# Fitting a nanobody to a bacterial receiver protein

A phenylalanine sits at the start of a helix, right beside an aspartate, offering a binder an oily ring and a negative charge side by side. It belongs to our target, a response regulator receiver protein from an unclassified Acidocella.

Target sequence: MPKKNKSISKSTPLRILIAEDMASIAHLLCDVLKETGYDVVGPVATCVDAAKLVASSQLDAALLDIHLTDGTSYSLAASLVAQNLPFAFMSGDGAGYLPPEFCDRPTIGKPMSFDALLKMVEMLCASSMAGSPESKKIGI

Starting nanobody: QVQLQESGGGLVQPGGSLRLSCAASGSISRMINLGWYRQPPGKQREWVATITSRGNIYYADSVKGRFAISRDNAKNTVYLQMNDLKPEDTAVYYCNAFRRGGESWGQGTQVTVSS

Here is the predicted structure of the unmutated complex.
């Protein structure tokens, strides 16, 4: 006899922005996140389009490739920090080091481990929902 | 945890073909993703191809048009057909299965493309 099978309400899936310039990877990430219960905003391949979606959408977290079609995502990342929107970088092989202002930002390595992807998104979304001081000790 | 075992690797000349198989110890029909990765000598592992539970297929740019991923749910097997092989395709190839709660990897099969 199930005691507590009721999950937390699922009336509105959490919304994840994906900024990734390789279409195959972008669509694969979308498929994975949707299959695991998230909404995806985007995907977009440029910082300009990502910025438009940030301005026009309610987002719970973002995943940013470091290199997008129109340049690096660092200016976009700075605007997300200013807005307190949780995000992580996606870093390709031969990993560039993040600029000092982002050296502590969470990062997912490529090639993508989907288990690592889901753990990262769960952590980012928990940070967004919990914005209070007592939740800080569960990490980034 | 599903166990995965790759087979079908070997030595082949440039321009040749190989078909890799990945046998799973359990049902693959509920996996979110089934895929292939490879690790070239002295390099980091890289993504090759993925097939999703809905049948969507994605390839790395370096193999698109030459490689074809497929699955046979009845045999719990994932395949990678590799055509027009090049020396840069030399690597250990790994099968991957992902579902909520876990990711499984095979032990790898060596593919060597050399004249």

Residues are numbered sequentially along each chain, without an antibody numbering scheme. Every structure and binding effect here comes from computation, not measurement.

That pair is the target's Phe114 and Asp115, which the nanobody meets mainly with CDR3. CDR2 lies along a target helix bearing Ser24, His27, Leu28, Asp31 and Glu35. Each step mutates the current lead, initially the starting nanobody.

## 1. Y58L

With Y58L in place, the nanobody is predicted to bind far worse. Tyr58 in CDR2 rests against the target's Ser24, His27, Leu28 and Asp31, and hydrogen-bonds to Asp31. Leucine has neither the broad ring nor the hydroxyl, a likely reason the variant finds no reliable pose.

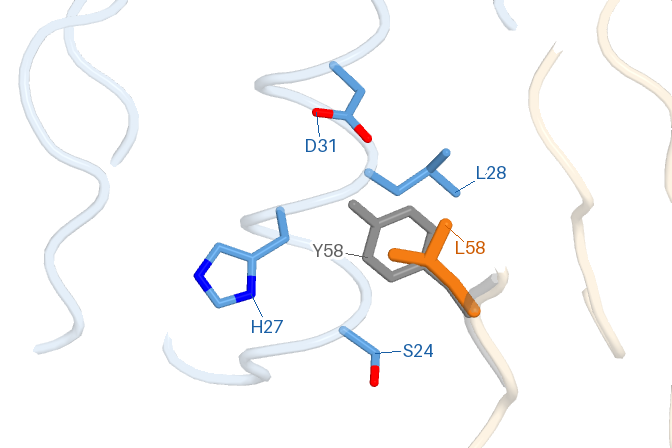
Y58L laid onto the earlier pose near Ser24, His27, Leu28 and Asp31, with the old side chain gray, the new one orange and target residues blue. Each close-up shows one of several predicted models, with close polar atoms joined by dashes; the text follows the consensus of the predictions, so the two can differ.

## 2. I32F, T52Q, N56G and F98Q

This variant seems, by prediction, to bind far less strongly than the current lead. Beforehand, the binder's Ile32 touches Glu35, Thr52 grazes Leu28 and Asp31, Asn56 hydrogen-bonds to Asp31, and Phe98 covers Phe114, Asp115 and Leu118. Afterward, the pose is uncertain. Losing a ring and a hydrogen-bonding amide could hurt, but no single mutation can be blamed.

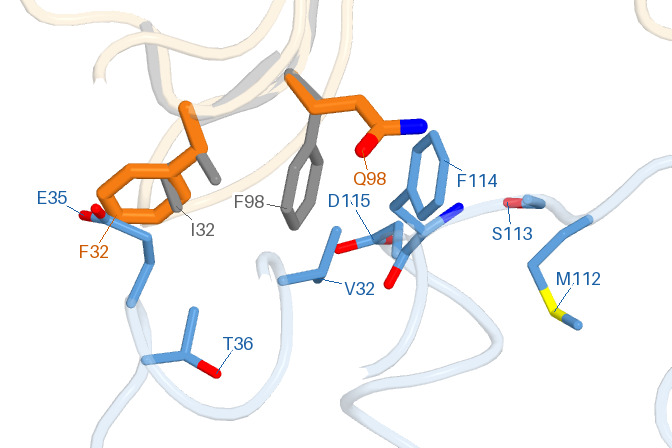
F98Q and I32F laid onto the earlier pose near the target's Val32, Glu35, Phe114 and Asp115.

## 3. F98W

The F98W variant's modelled engagement with the target intensifies, making it the current lead. In CDR3, tryptophan keeps phenylalanine's contacts, reaches the target's Val32 and hydrogen-bonds to Asp115. A larger ring system with an NH donor appears to suit this oily patch with an acidic rim.

Nearby, the binder's Arg100 gains contact with Leu118 and the Gly101 backbone bonds to Asp115, while Glu103 loses its hydrogen bond to Ser113.

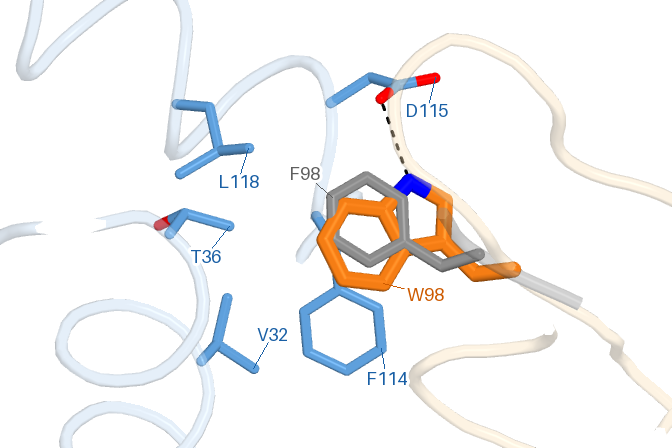
F98W with the target's Val32, Thr36, Phe114, Asp115 and Leu118.

## 4. I32N

With I32N, predicted binding improves relative to the current lead, and the mutation is carried forward. Isoleucine in CDR1 merely leans on the target's Glu35, whereas asparagine hydrogen-bonds to it, probably a better match for a carboxylate.

The binder's Arg54 loses its salt bridge to Glu35, but Arg45 meets Pro111, Trp47 meets Met22, and the Gly102 backbone bonds to Asp115.

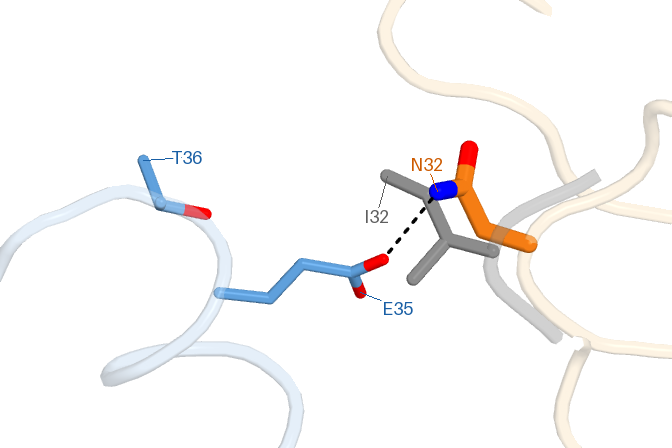
I32N beside the target's Glu35 and Thr36.

## 5. Y58L

Set against the updated lead, the Y58L variant is a far weaker binder in the model. Tyrosine's contacts with the target's His27, Leu28 and Asp31 give way to an uncertain pose. The gains elsewhere apparently cannot cover for it.

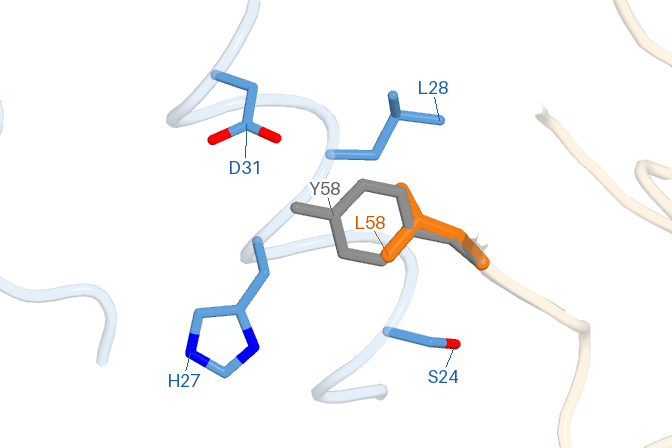
Y58L laid onto the earlier pose near the target's Ser24, His27, Leu28 and Asp31.

## 6. N33T, T52V, R54S and R100P

With these mutations, the nanobody plausibly binds better, according to the prediction, and all four join the lead. The binder's Thr33 keeps asparagine's contact with Phe114, and Pro100 keeps arginine's with Leu118. Val52 settles against Asp31, where threonine only brushed Leu28. Ser54 replaces an arginine with no lasting contact and bonds to Glu35 through its backbone.

The binder's Ser53 also bonds to Glu35, while the contacts Arg45, Trp47 and Gly102 gained in step 4 disappear. CDR2 may now sit more snugly, but the credit belongs to the set.

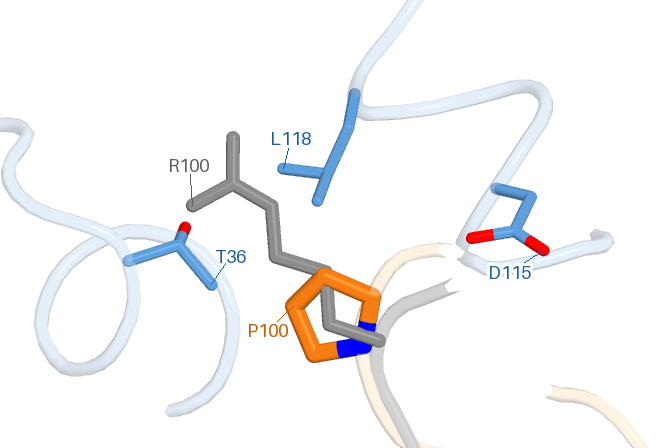
R100P with the target's Thr36, Asp115 and Leu118.

## 7. G101R

The G101R variant is expected to bind about as strongly as the current lead, which stays. Both residues hydrogen-bond to the target's Asp115 through the backbone, which may be why the added positive charge brings nothing.

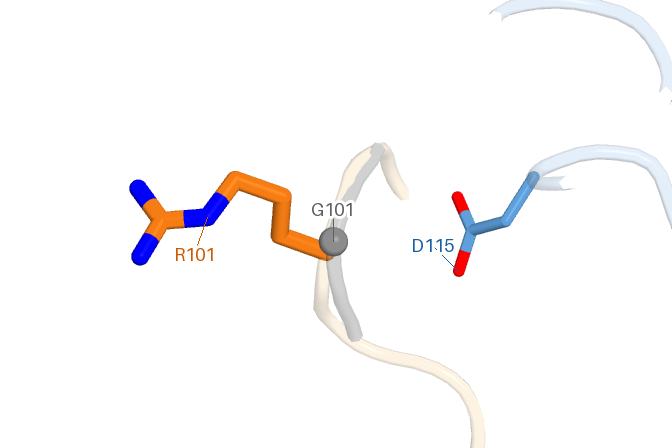
G101R beside the target's Asp115.

## 8. S53D, Y58R, Y59A and E103D

This variant's computed engagement fades sharply. In the lead, the binder's Ser53 bonds to Glu35, Tyr58 spans the helix, the Tyr59 backbone bonds to Ser24, and Glu103 skims Ser113 and Asp115. The variant has no dependable pose. Removing Tyr58 and placing an acid near Glu35 are both suspects, though neither is isolated here.

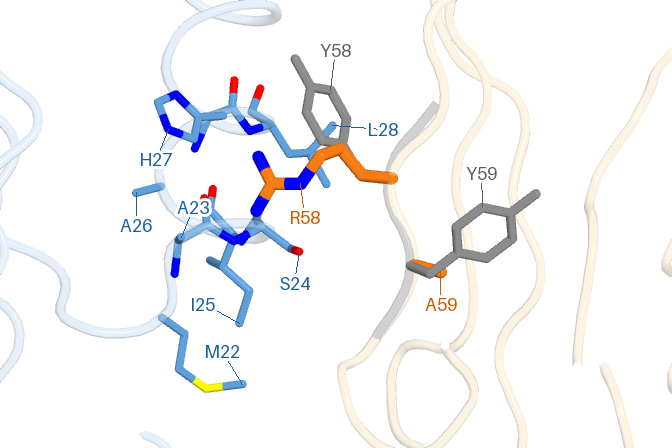
Y58R and Y59A laid onto the earlier pose along the target's Met22 to Leu28.

## 9. E103R

With E103R, predicted binding deteriorates steeply. Glutamate in CDR3 only skims the target's Ser113 and Asp115, and arginine skims Ser113 alone, forming no salt bridge. The binder's Tyr37 leaves Pro111, while Val52 gains Glu35. These modest changes do not explain so large a drop.

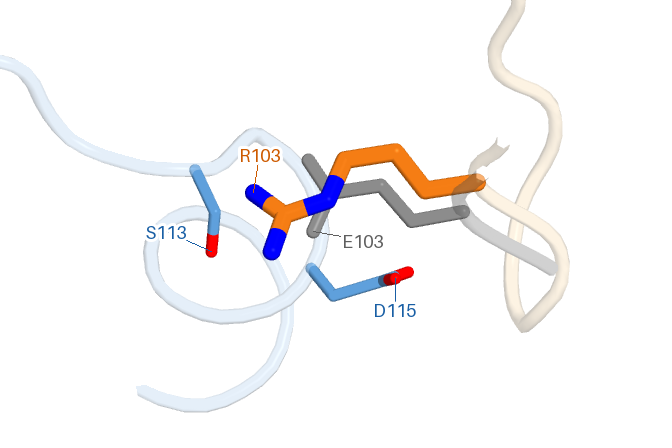
E103R near the target's Ser113 and Asp115.

## 10. Y58D

Compared with the current lead, the Y58D variant is a far weaker predicted binder. Aspartate still touches the target's His27 and Leu28, but loses Ser24 and replaces the hydrogen bond to Asp31 with a nearby like charge, probably repulsive.

Some new contacts form elsewhere, but the binder's Asn32 loses Glu35, Tyr37 loses Pro111, and Tyr59 loses Ser24.

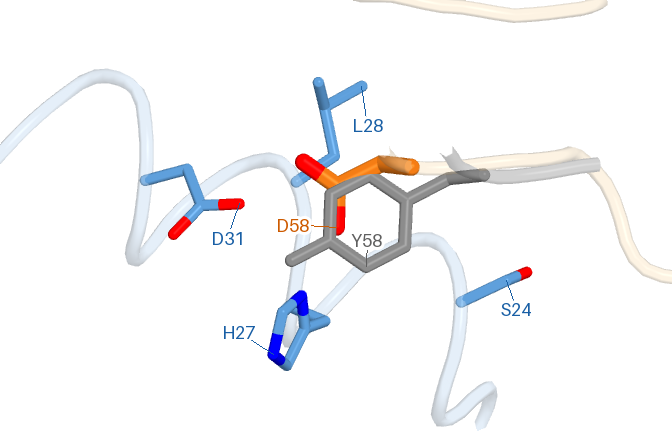
Y58D with the target's Ser24, His27, Leu28 and Asp31.

## 11. N32F, V52L, S53T and N56Q

With these mutations, the nanobody is predicted to bind about the same, so the lead stays. The binder's Phe32 trades a hydrogen bond for contact with the target's Asp31, Val32 and Glu35, and Leu52 still touches Asp31. Thr53 loses the bond to Glu35, and Gln56 only grazes Asp31, where asparagine bonded.

The binder's Ser54, Trp98 and Pro100 also lose contact with Glu35, Asp115 and Leu118, respectively. The new ring's broader reach may offset these losses.

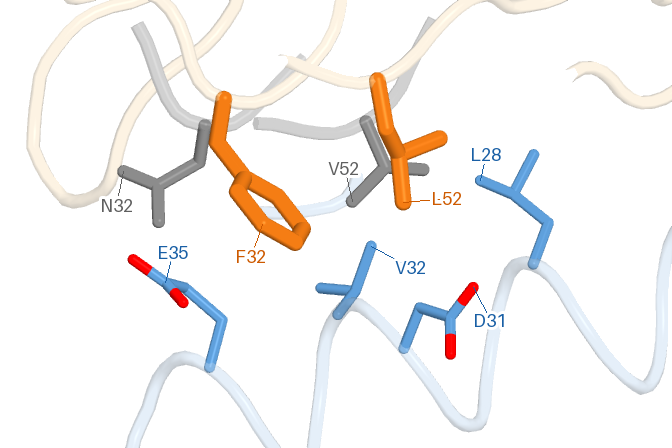
N32F and V52L with the target's Leu28, Asp31, Val32 and Glu35.

## 12. Y58V

In the model, the Y58V variant seems to bind far less strongly than the current lead. Valine reaches only the target's Ser24, giving up His27, Leu28 and Asp31. Like leucine and aspartate, it appears unable to supply tyrosine's combination of coverage and hydrogen bonding.

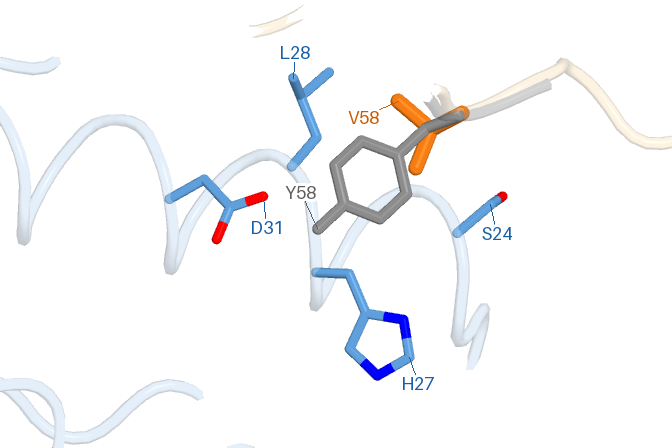
Y58V with the target's Ser24, His27, Leu28 and Asp31.

## 13. S54A

The S54A variant's predicted engagement remains steady, and the lead keeps serine. Alanine makes the same backbone hydrogen bond to the target's Glu35, suggesting the hydroxyl is dispensable.

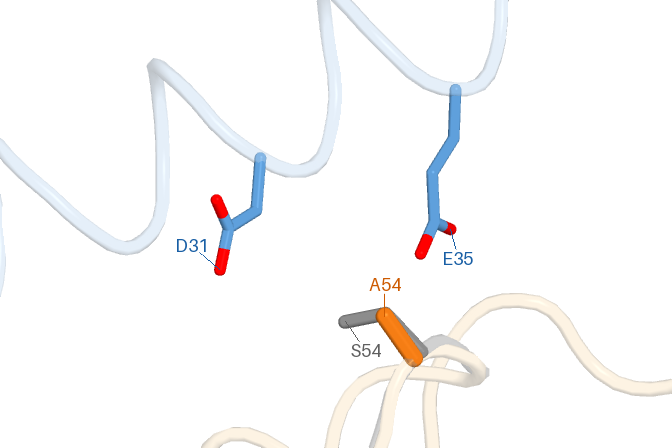
S54A near the target's Asp31 and Glu35.

## 14. T50P, Y59H, P100N and G101R

Relative to the current lead, computed binding deteriorates greatly. The binder's Thr50 and Pro100 had touched Leu28 and Leu118, while the backbones of Tyr59 and Gly101 bonded to Ser24 and Asp115. Now no convincing pose emerges. G101R alone was neutral, which points to the other mutations or the combination. Proline might distort the strand at position 50, but that is untested alone.

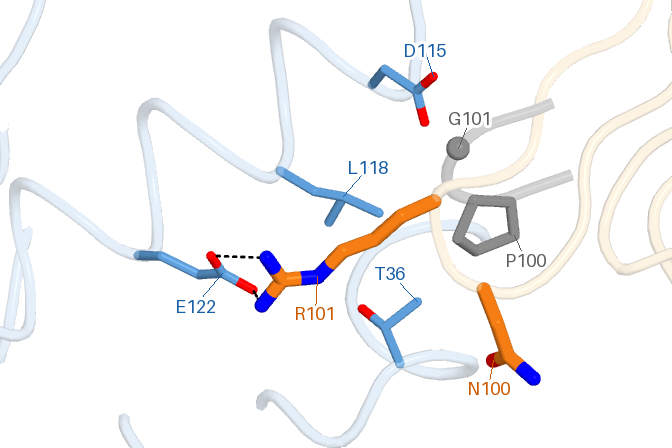
G101R and P100N laid onto the earlier pose near the target's Thr36, Asp115, Leu118 and Glu122.

## 15. G102S

The G102S variant is an equivalent binder in the prediction and is not kept. Glycine and serine in CDR3 both hardly reach the target's Asp115, so the hydroxyl seems to have little to do.

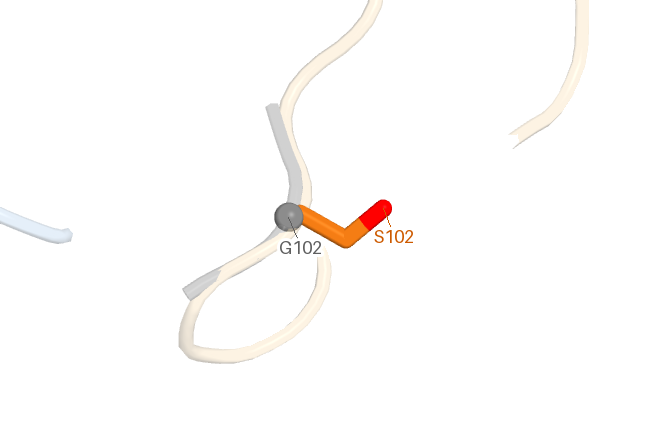
G102S, with no target residue close enough to draw.

## 16. Y59N

With Y59N, the nanobody is expected to bind about the same, leaving the lead unchanged. Asparagine preserves the backbone bond to the target's Ser24, although the binder's Ser54 loses its bond to Glu35. This tyrosine's ring appears dispensable.

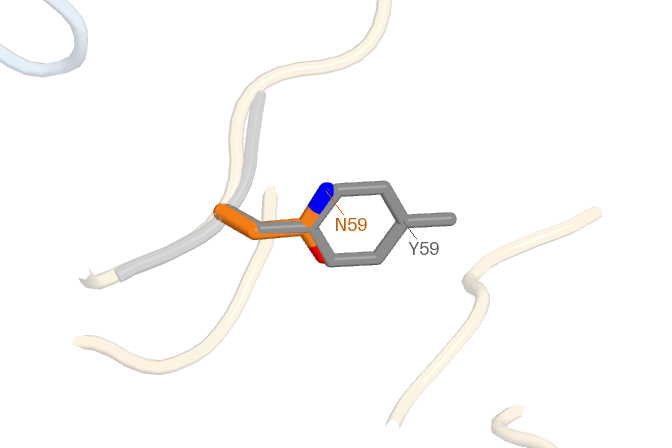
Y59N, with no target residue near enough to show.

## What this target wants

The best design is the lead from step 6, carrying I32N, N33T, T52V, R54S, F98W and R100P. It has a confidently modelled interface and is predicted to bind far better than the starting nanobody.

Final sequence: QVQLQESGGGLVQPGGSLRLSCAASGSISRMNTLGWYRQPPGKQREWVATIVSSGNIYYADSVKGRFAISRDNAKNTVYLQMNDLKPEDTAVYYCNAWRPGGESWGQGTQVTVSS

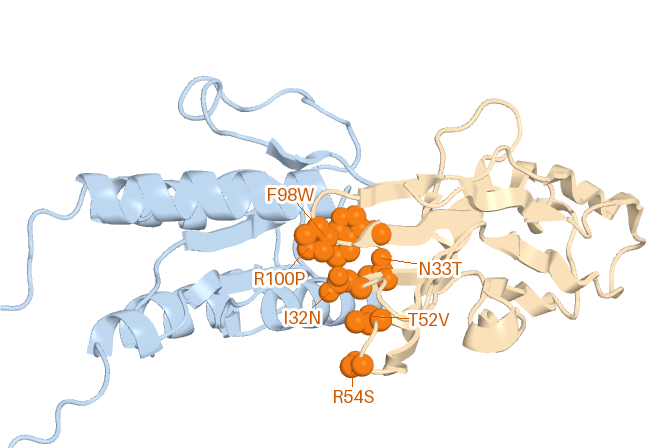
The final complex, with the target pale blue, the binder pale orange and side chains that differ from the start as orange spheres.

The predictions favor two aromatic anchors that also hydrogen-bond to an aspartate. The binder's Tyr58 lies across the target's Ser24, His27 and Leu28 and bonds to Asp31. Its Trp98 covers Val32, Phe114 and Leu118 and bonds to Asp115.

Around them, the modelled interface uses neutral polar groups to meet the target's acids: Asn32 and Ser53 for Glu35, and Asn56 for Asp31. The binder's Tyr37, Trp47 and Thr50 add contact with Pro111, Ile25 and Leu28. Binder positions 54, 59 and 101 bond through the backbone and, like 102, each tolerate the lone substitution tried.

The predictions argue against aliphatic or acidic replacements for Tyr58, and against assuming that an acidic surface rewards arginine, which adds nothing at binder position 101 and costs heavily at 103.